Nanobody design against a bacterial orotidine 5'-phosphate decarboxylase

The target is a bacterial orotidine 5'-phosphate decarboxylase, the enzyme that makes UMP in pyrimidine biosynthesis.

Target sequence: MTNPVIVALDVPSAEEARALVARLRPVVSFFKVGLELYAAAGMPFVRELVAQGSDVFLDLKFYDIPETVKRAVRQAAASGARFLTVHGSGPVMRAAVEGRESAPLRLLGVTVLTSFDEEDLRDLGYPCRPEDLVELRVRKAREAGLDGIVCSPLEVARVRRLAGPALTLVTPGVRSAGAASADQKRIATPAEALRAGADYIVVGRQITRAADPAAQAVRLLEEVARARRVMPDPAL

Starting nanobody: QVQLVESGGGLVQAEGSLRLSCLVSGDYSPGAWMGWYRQAPGKQREFVARILYAGTITYADSVRGRFTISKDNSKKTLYLQMGSLQPEDTAVYYCRLDDRKEYWGQGTQVTVSS

Computed backbone of the complex, before any changes:
Amino acid sequence: MTNPVIVALDVPSAEEARALVARLRPVVSFFKVGLELYAAAGMPFVRELVAQGSDVFLDLKFYDIPETVKRAVRQAAASGARFLTVHGSGPVMRAAVEGRESAPLRLLGVTVLTSFDEEDLRDLGYPCRPEDLVELRVRKAREAGLDGIVCSPLEVARVRRLAGPALTLVTPGVRSAGAASADQKRIATPAEALRAGADYIVVGRQITRAADPAAQAVRLLEEVARARRVMPDPAL
Amino acid sequence: QVQLVESGGGLVQAEGSLRLSCLVSGDYSPGAWMGWYRQAPGKQREFVARILYAGTITYADSVRGRFTISKDNSKKTLYLQMGSLQPEDTAVYYCRLDDRKEYWGQGTQVTVSS
């Protein structure tokens, strides 16, 4: 059974990440390594997590010319990471699939950065609305043979319809209702994201900045379990 | 369609040994990972051992030196040889195969009595 919770290690050092992982591992064993931690700790830390039996989501949003992405994905596949994000065009996505070869690494396409609105797209020169770009990116990801999509909670239901049941949906921007403040009204709860069609949810500071991260993680898992009992899926 | 069936669990005295088997049916890629996990009552499922796609083997610290993972590709079977068993090894043991999709068996109970 797959636990749907991924904890984002958005900290500036391997030392801090290691301390968090040690606290969390009895409860959660799937961690996201993003740009900040990767820049500080690199692939050696990713391999360390994998060797300890953790699953790793490498959220590096690979985007470069196709040959460079292909070679970089080959390295990510060799690391034992479970998820890797890829950004950009169809040719870049196809190159990522080539670089993954037969490894079990799952490649996740990025639709639109969560902070982008119509003005951001115009600034980049795109003559379309965010929802149009989301649809295009999902289609390109499917055509290229990617395994899933990373999308915001606001997009999950639409992306699930566009992607169908086979693609994995991973949703950052999830926070429990008790942790939410007035300044984050676009944040979904775990139950909302899962009901909308997410396979995995990414939770960050609610866990990592808590006084007791392990206790917060337990409460989150109980919340997820309650939400899943309402859904007709018997998976643990 | 990949399916996993575990066998070999049972009741054993402390310091005893068991060998678990996981028979894999269906087609899977040569790059697939295979491993063992376990879940004690009231706890989350935890990693025990796995064989990565390049053949690298890793173990949880709690079982290193006592358990040995192996596979027989001709029989499509993953094994876990468990020695020096202790009561804290009591759990349901699950086989996992990861082939761009995650597959789990239904588990086999291991009970270690003191």
């Amino acid at each position: 059974m797959t636990n749907p919770v991924i904890v984002a290690l958005d900290v500036p050092s391997a030392e801090e990440a290691r301390a968090l992982v040690a606290r969390l591992r009895p409860v959660v064993s799937f961690f996201k390594v993003g740009l900040e931690l990767y820049a500080a700790a690199g692939m050696p830390f990713v391999r360390e997590l994998v060797a300890q039996g953790s699953d790793v989501f490498l959220d590096l949003k690979f985007y470069d010319i196709p040959e460079t992405v292909k070679r970089a994905v080959r390295q990510a596949a060799a690391s034992g990471a479970r998820f890797l994000t890829v950004h950009g065009s169809g040719p870049v996505m196809r190159a990522a699939v080539e670089g993954r070869e037969s490894a079990p690494l799952r490649l996740l396409g990025v639709t639109v950065l969560t902070s982008f609105d119509e003005e951001d797209l115009r600034d980049l020169g795109y003559p379309c609305r965010p929802e149009d770009l989301v649809e295009l990116r999902v289609r390109k990801a499917r055509e290229a043979g990617l395994d899933g999509i990373v999308c915001s909670p606001l997009e999950v239901a639409r992306v699930r319809r566009l992607a169908g049941p086979a693609l994995t949906l991973v949703t950052p921007g999830v926070r429990s209702a008790g942790a939410a403040s007035a300044d984050q009204k676009r944040i979904a709860t775990p139950a909302e994201a899962l009901r909308a069609g997410a396979d995995y949810i990414v939770v960050g500071r609610q866990i990592t900045r808590a006084a007791d991260p392990a206790a917060q993680a337990v409460r989150l898992l109980e919340e997820v379990a309650r939400a899943r009992r309402v859904m007709p899926d018997p998976a643990l | 369609q990949v399916q996993l069936v575990e066998s070999g669990g049972g009741l054993v005295q402390a310091e005893g040994s068991l060998r678990l088997s996981c028979l894999v049916s269906g087609d899977y890629s040569p790059g697939a990972w295979m491993g063992w996990y376990r879940q004690a009552p009231g706890k989350q499922r935890e990693f025990v051992a796995r064989i990565l796609y390049a053949g690298t083997i890793t173990y949880a610290d709690s079982v290193r030196g006592r358990f040995t993972i192996s596979k027989d590709n001709s029989k499509k079977t993953l094994y876990l040889q468990m020695g020096s068993l202790q009561p804290e090894d009591t759990a349901v043991y699950y086989c996992r195969l990861d082939d761009r999709k995650e597959y789990w068996g239904q588990g086999t109970q291991v009970t270690v009595s003191s």

The site on the target has three parts: a helix end and turn from Val50 to Ser54, a charged cluster of Asp55, Arg82 and Arg106, and a loop around Ser102 and Pro104. Numbering is sequential along each chain, with no antibody scheme applied, and both chains have an Arg100.

Every structure, and every judgment that a replacement strengthens, weakens or maintains binding, is computed rather than measured. Each trial modifies the baseline, the best design so far, and is compared with it.

1. Gly31Thr and Arg50Met are made together. Gly31 in CDR1 only grazes target Ser102 and Pro104. Arg50 in CDR2 forms a salt bridge with target Asp55, hydrogen-bonds to the backbone of Val50 and Ser54, and lies against Gly53. The variant ranks far lower and cannot be placed reliably on the target. Methionine has neither the charge nor the hydrogen-bond donors of arginine, a likely cause, though Thr31 may contribute.

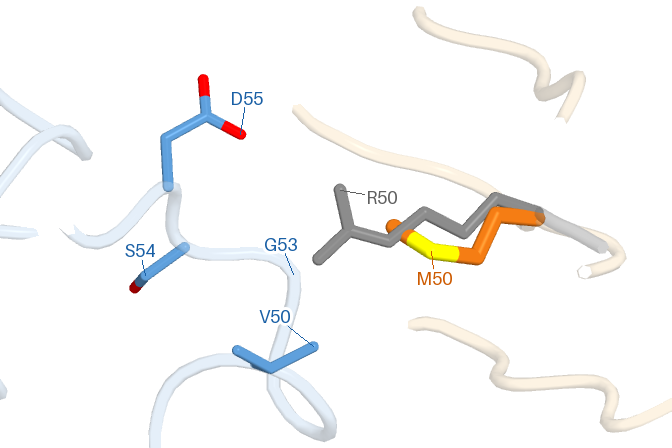
Arg50Met, overlaid on the baseline pose, with the old side chain gray, the new one orange, and target Val50, Gly53, Ser54 and Asp55 blue. Dashes in these pictures mark polar contacts in a single prediction; the text follows the consensus of the predictions, so the two can differ.

2. Leu52Phe enlarges a CDR2 residue touching target Val50, and Glu102Gln neutralizes a CDR3 residue paired with target Arg82. The modelled interaction gets much weaker. Phe52 still meets Val50, but Gln102 hardly reaches Arg82. Binder Asp98 also loses its bridge to Arg82, and binder Arg50 its hydrogen bonds to the target backbone. Either the added bulk or the missing charge could be unsettling this polar network.

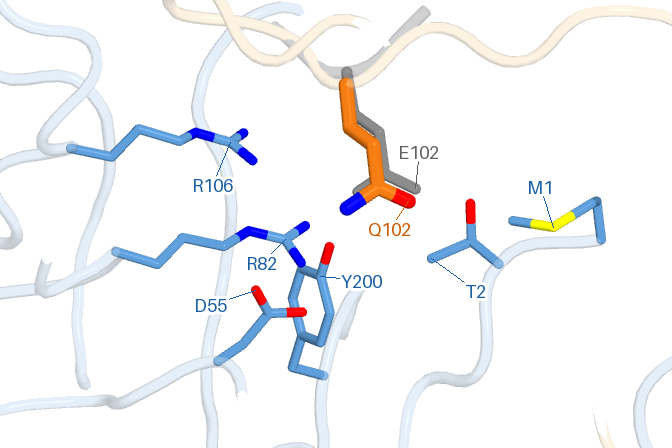
Glu102Gln, with target residues including Thr2, Asp55, Arg82 and Arg106.

3. This trial combines Gly31Phe, Arg50Thr, Arg100Tyr and Glu102Tyr. Gly31 sits by the target's Ser102 loop, while Arg50 and Glu102 pair with target Asp55 and Arg82. Binder Arg100 rests against target Arg100 and Pro104, its backbone bonded to Arg106. The design comes out far behind in the prediction, with no dependable binding geometry. Removing charged partners for both Asp55 and Arg82 is a plausible reason, but no replacement is isolated.

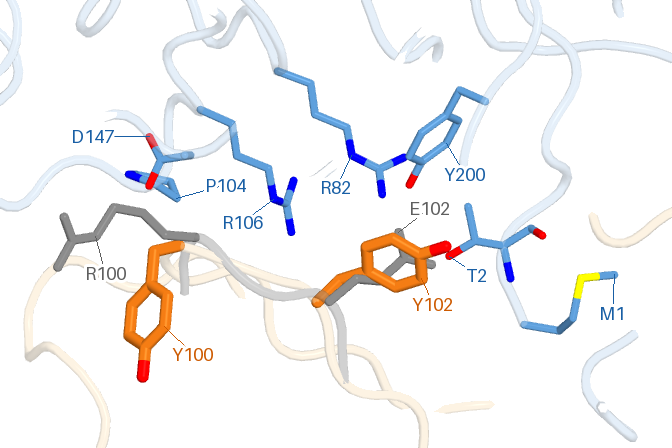
Arg100Tyr and Glu102Tyr, overlaid on the baseline pose near target Arg82, Pro104, Arg106 and Asp147.

4. Gly31Asp adds a side chain beside target Ser102, and Tyr59Phe removes a hydroxyl from a CDR2 residue with no stable target contact. The pair ranks higher and becomes the baseline. Asp31 sits against Ser102 and hydrogen-bonds to it, while binder Ser29 gives up its own bond there. Phe59 only brushes target Ala51, and binder Arg100 now leans on target Arg106. A carboxylate is a good partner for serine, so Asp31 seems the likelier contributor, although this trial cannot separate the two.

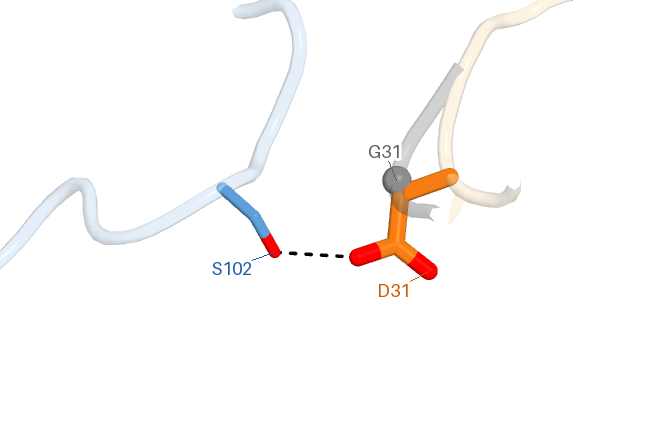
Gly31Asp beside target Ser102.

5. Ser29Thr, Asp31Leu, Phe59Trp and Arg100Lys come together. Ser29 and Phe59 lightly touch target Ser102 and Ala51 respectively, Asp31 bonds to Ser102, and binder Arg100 lies across target Arg100, Pro104 and Arg106. Predicted binding is much weaker. Thr29 gains a bond to the Ser102 backbone, but Leu31 cannot replace the aspartate's bond, and Trp59 finds no lasting partner. Lys100 keeps the backbone bond and loses the packing, which suggests that positive charge alone does not reproduce arginine's fit.

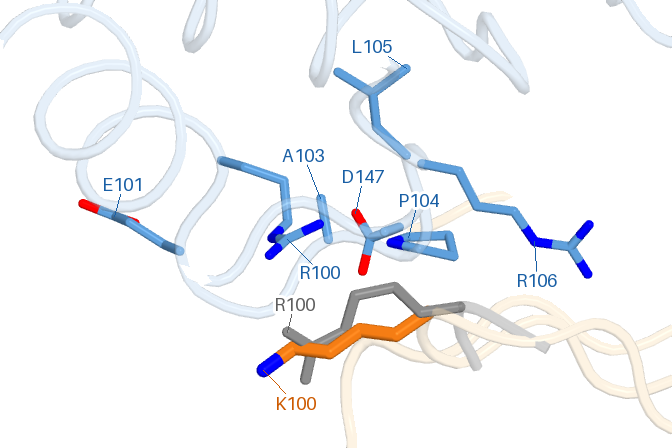
Arg100Lys, with target residues including Arg100, Pro104, Arg106 and Asp147.

6. Ala54Asn changes a CDR2 residue that has no persistent contact with the target. The variant ranks lower. Asn54 makes none either, while binder Asp31 and Arg100 lose their packing against target Ser102 and Arg106. The effect may be indirect, since nothing at position 54 itself explains it.

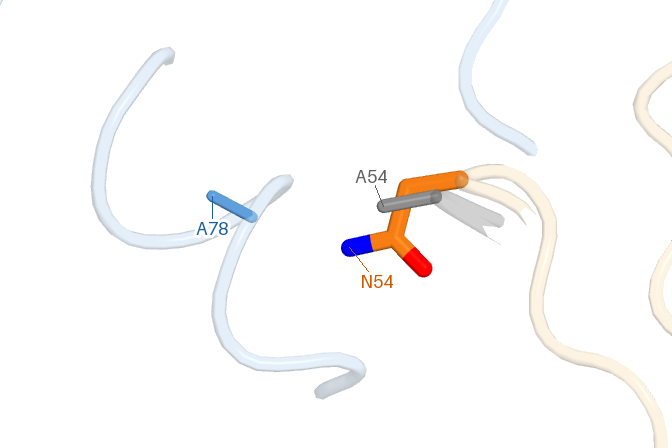
Ala54Asn, with target Ala78.

7. The replacements are Tyr53Ile, Asp98Met, Arg100Phe and Glu102Val. Tyr53 and binder Arg100 both contact the target's Pro104 loop, Asp98 bridges to target Arg82 and Arg106, and Glu102 also pairs with Arg82. This set falls far behind in the prediction, and no convincing complex emerges. Hydrophobic side chains leave the target's arginines without their acidic partners, which probably accounts for part of the loss.

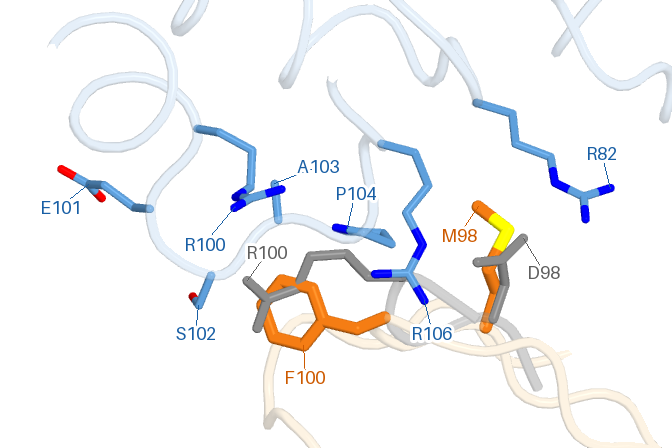
Arg100Phe and Asp98Met, with target residues including Arg82, Pro104 and Arg106.

8. Pro30Ser replaces a CDR1 proline that does not engage the target. The modelled interaction is essentially unchanged, and the baseline stays. Ser30 also remains off the interface. Binder Tyr53 and Glu102 gain packing against target Ala77 and Arg82, while binder Arg45 loses it against target Met1. The proline's rigidity appears dispensable.

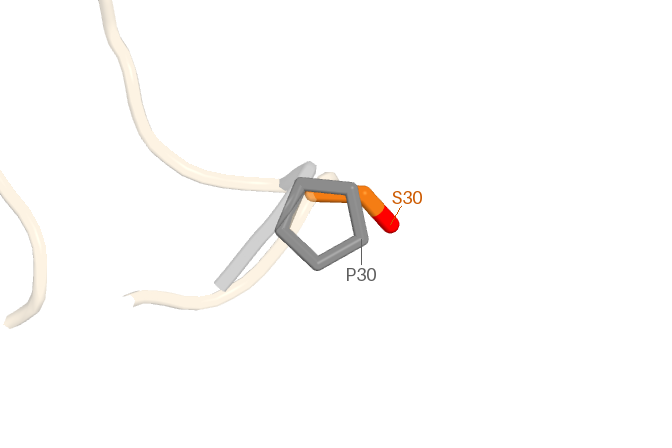
Pro30Ser, with no target residue near enough to draw.

9. Pro30Ser returns with Ala32Ser, Trp33Asn and Thr58Tyr. Pro30 and Ala32 have no regular target partners, Trp33 covers target Gly80, Ala81, Arg82 and Pro104, and Thr58 touches target Ala51. The design comes out ahead in the prediction, and all four replacements are carried forward. Asn33 retains only Pro104, while Tyr58 spans target Val50 and Ala51. Framework Tyr37 gains a hydrogen bond to the backbone of target Gly53. Against that, binder Asp98 loses its bridge to Arg106, and both it and Glu102 lie close to the like-charged target Asp55. Broader coverage of the helix end may outweigh these costs, but the credit belongs to the group.

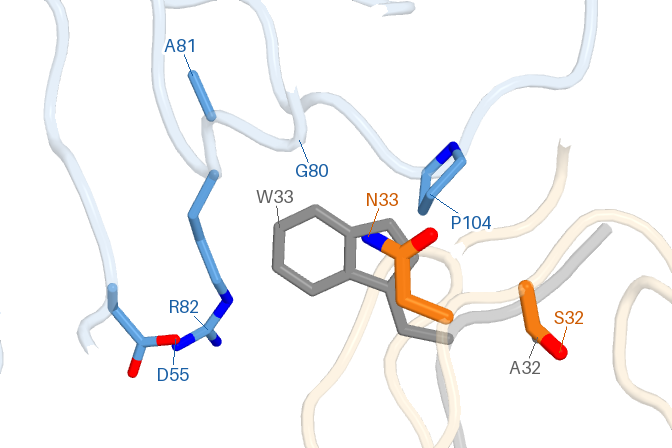
Trp33Asn and Ala32Ser, with target Asp55, Gly80, Ala81, Arg82 and Pro104.

10. Tyr58Phe takes the hydroxyl off the ring lying against target Val50 and Ala51. The modelled interaction gets weaker. Phe58 keeps only Ala51, binder Leu52 also loses Val50, and binder Tyr37 loses its bond to Gly53. The hydroxyl has no identified hydrogen-bond partner on the target, so it may help by positioning the ring or keeping its edge solvated.

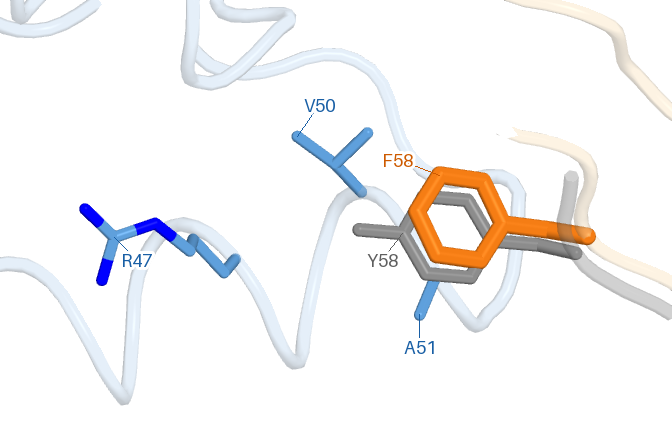
Tyr58Phe, with target Arg47, Val50 and Ala51.

11. Asp31Asn neutralizes the partner of target Ser102, and Tyr58Leu replaces the ring over target Val50 and Ala51. The variant ranks much lower. Both new residues keep their predecessors' contacts. Binder Tyr37 loses its bond to Gly53, yet binder Asp98 recovers its bridge to Arg106. The contacts do not explain so large a drop, which could reflect the lost charge, the lost phenol ring, or both.

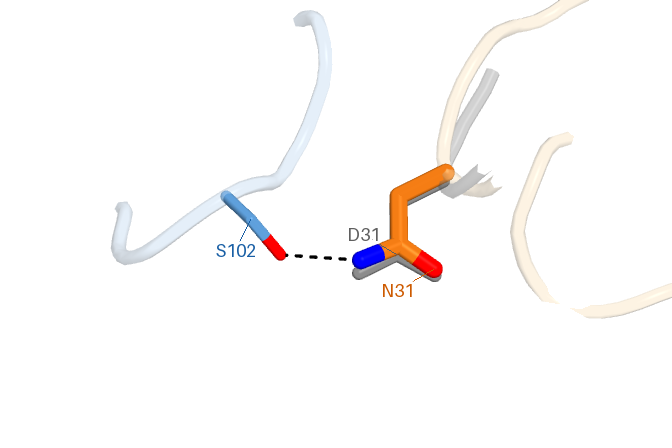
Asp31Asn beside target Ser102.

12. Asn33Glu, Leu52Ile, Tyr58Arg and Arg96Tyr are combined. Asn33 touches target Pro104, Leu52 meets target Val50 and Gly80, and Tyr58 covers the helix end. Arg96 in CDR3 bridges to target Asp55, close to target Arg82. The result is far behind in the prediction, without a trustworthy docked arrangement. Removing a positive partner of Asp55 while adding an acid nearby could upset the charge balance, though the CDR2 replacements may also matter.

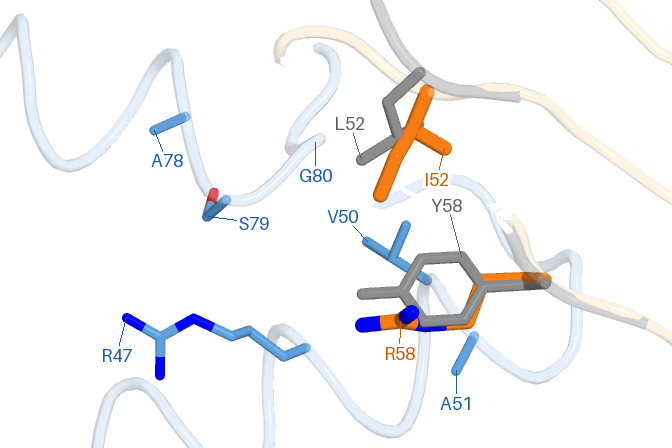
Tyr58Arg and Leu52Ile, overlaid on the baseline pose near target Arg47, Val50, Ala51 and Gly80.

13. Thr56Asp puts a charge at a CDR2 position with no sustained target contact. It ranks higher and joins the baseline. Asp56 makes no direct contact either. Binder Asp98 regains its bridge to target Arg106 and no longer crowds target Asp55, while binder Tyr37 and Tyr58 lose their contacts with Gly53 and Val50 respectively. A small shift toward better charge pairing may explain the gain.

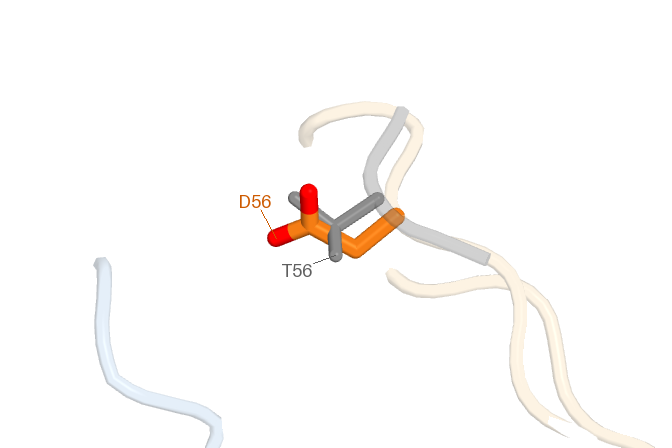
Thr56Asp, with no target residue within drawing distance.

14. Arg96Tyr and Arg100Gln remove two CDR3 charges. Arg96 pairs with target Asp55, while binder Arg100 by now bridges to target Asp147 and lies along target Arg100, Pro104, Leu105 and Arg106. The modelled interaction weakens. Tyr96 has no stable partner. Gln100 keeps the backbone bond and some packing, and adds a bond to the backbone of target Ala103, as binder Arg50 does to that of Gly53. These additions apparently do not repay the lost salt bridges.

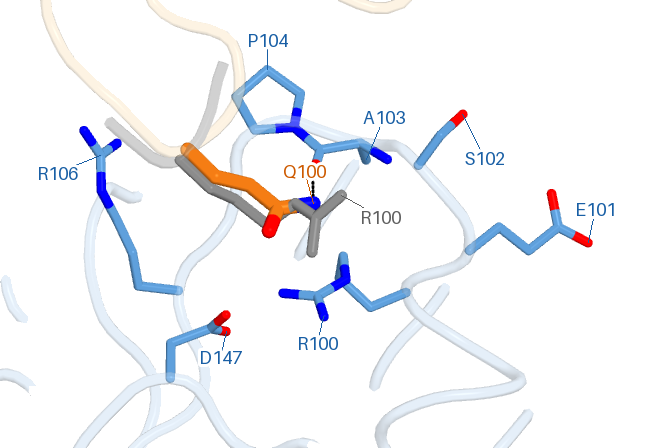
Arg100Gln, with target residues including Ala103, Pro104, Arg106 and Asp147.

15. Phe59Tyr restores the starting residue at a position that skims target Ala51. The two designs rank about level, so Phe59 stays. Tyr59 makes the same marginal contact, which supports the inference that Asp31 drove the gain in trial 4.

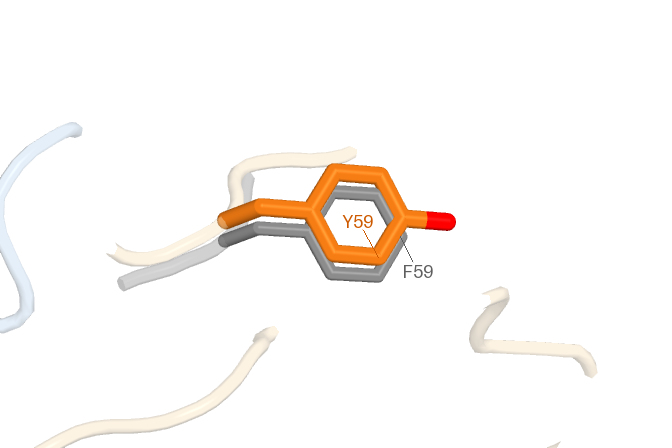
Phe59Tyr, with no target residue close enough to show.

16. Arg50Gly removes the side chain that engages target Asp55 and the turn from Val50 to Ser54. The variant ranks far lower, and its position on the target becomes uncertain. This replacement isolates the importance of Arg50, which trials 1 and 3 could only suggest. Glycine may also loosen the binder's strand, but the explanation common to all three is loss of a guanidinium group that serves both a carboxylate and backbone carbonyls.

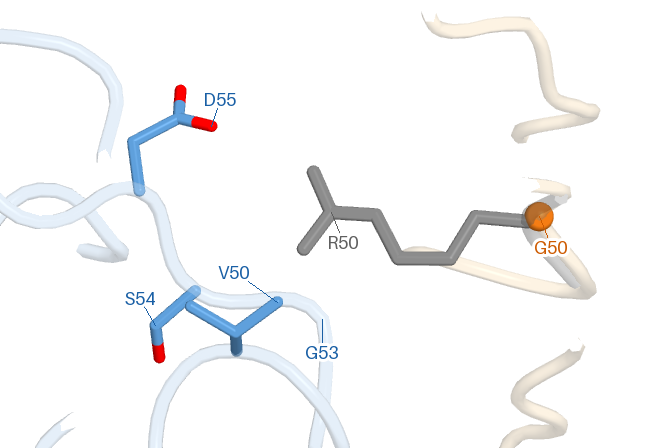
Arg50Gly, overlaid on the baseline pose with target Val50, Gly53, Ser54 and Asp55.

17. Tyr58Trp enlarges the ring resting on target Ala51. It comes out behind in the prediction. Trp58 still reaches only Ala51, although binder Tyr94 and Trp104 pick up contacts with target Met1. Taken with the phenylalanine and leucine variants, this suggests a preference for tyrosine's shape and polar tip over hydrophobic bulk.

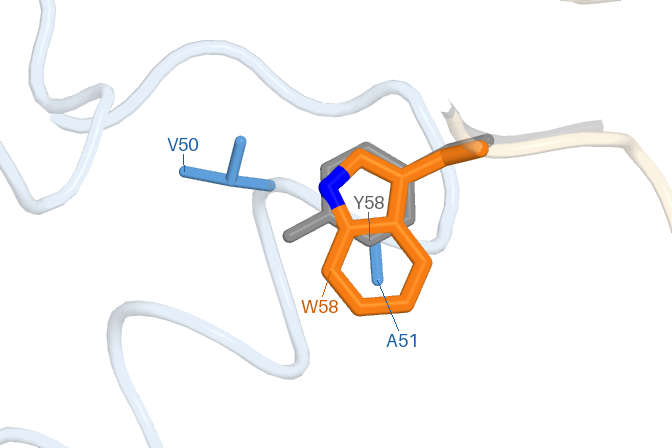
Tyr58Trp, with target Val50 and Ala51.

The best design overall is that of trial 13, carrying Pro30Ser, Gly31Asp, Ala32Ser, Trp33Asn, Thr56Asp, Thr58Tyr and Tyr59Phe. It ranks far higher than the start, and its interface is predicted with confidence.

Final sequence: QVQLVESGGGLVQAEGSLRLSCLVSGDYSSDSNMGWYRQAPGKQREFVARILYAGDIYFADSVRGRFTISKDNSKKTLYLQMGSLQPEDTAVYYCRLDDRKEYWGQGTQVTVSS

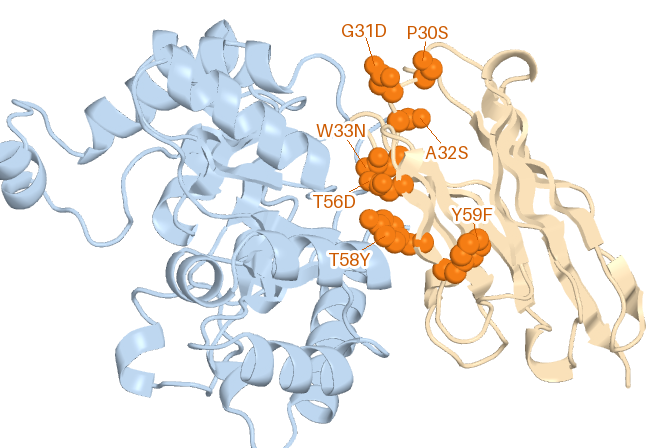
The final complex, with the target pale blue, the binder pale orange, and side chains that differ from the start as orange spheres.

The predictions favor a binder that matches this site's mixed charges. The clearest requirement is arginine at binder position 50, facing target Asp55 and the adjacent backbone. In CDR3 they favor Arg96 for target Asp55, acids at 98 and 102 for the target's Arg82 and Arg106 patch, and Arg100 lying along the Pro104 loop to reach target Asp147. The CDR3 evidence comes entirely from combined replacements.

Around that core, the favored binder has Asp31 bonding to target Ser102, Tyr58 over target Ala51, and Asp56 just outside the contact surface. It retains Phe47, Leu52 and Tyr53 for packing, can do without tryptophan at 33, and tolerates proline or serine at 30 and phenylalanine or tyrosine at 59. The predictions argue against trading salt-bridging residues for neutral or hydrophobic ones, putting asparagine at 54, and assuming that another aromatic ring will stand in for Tyr58.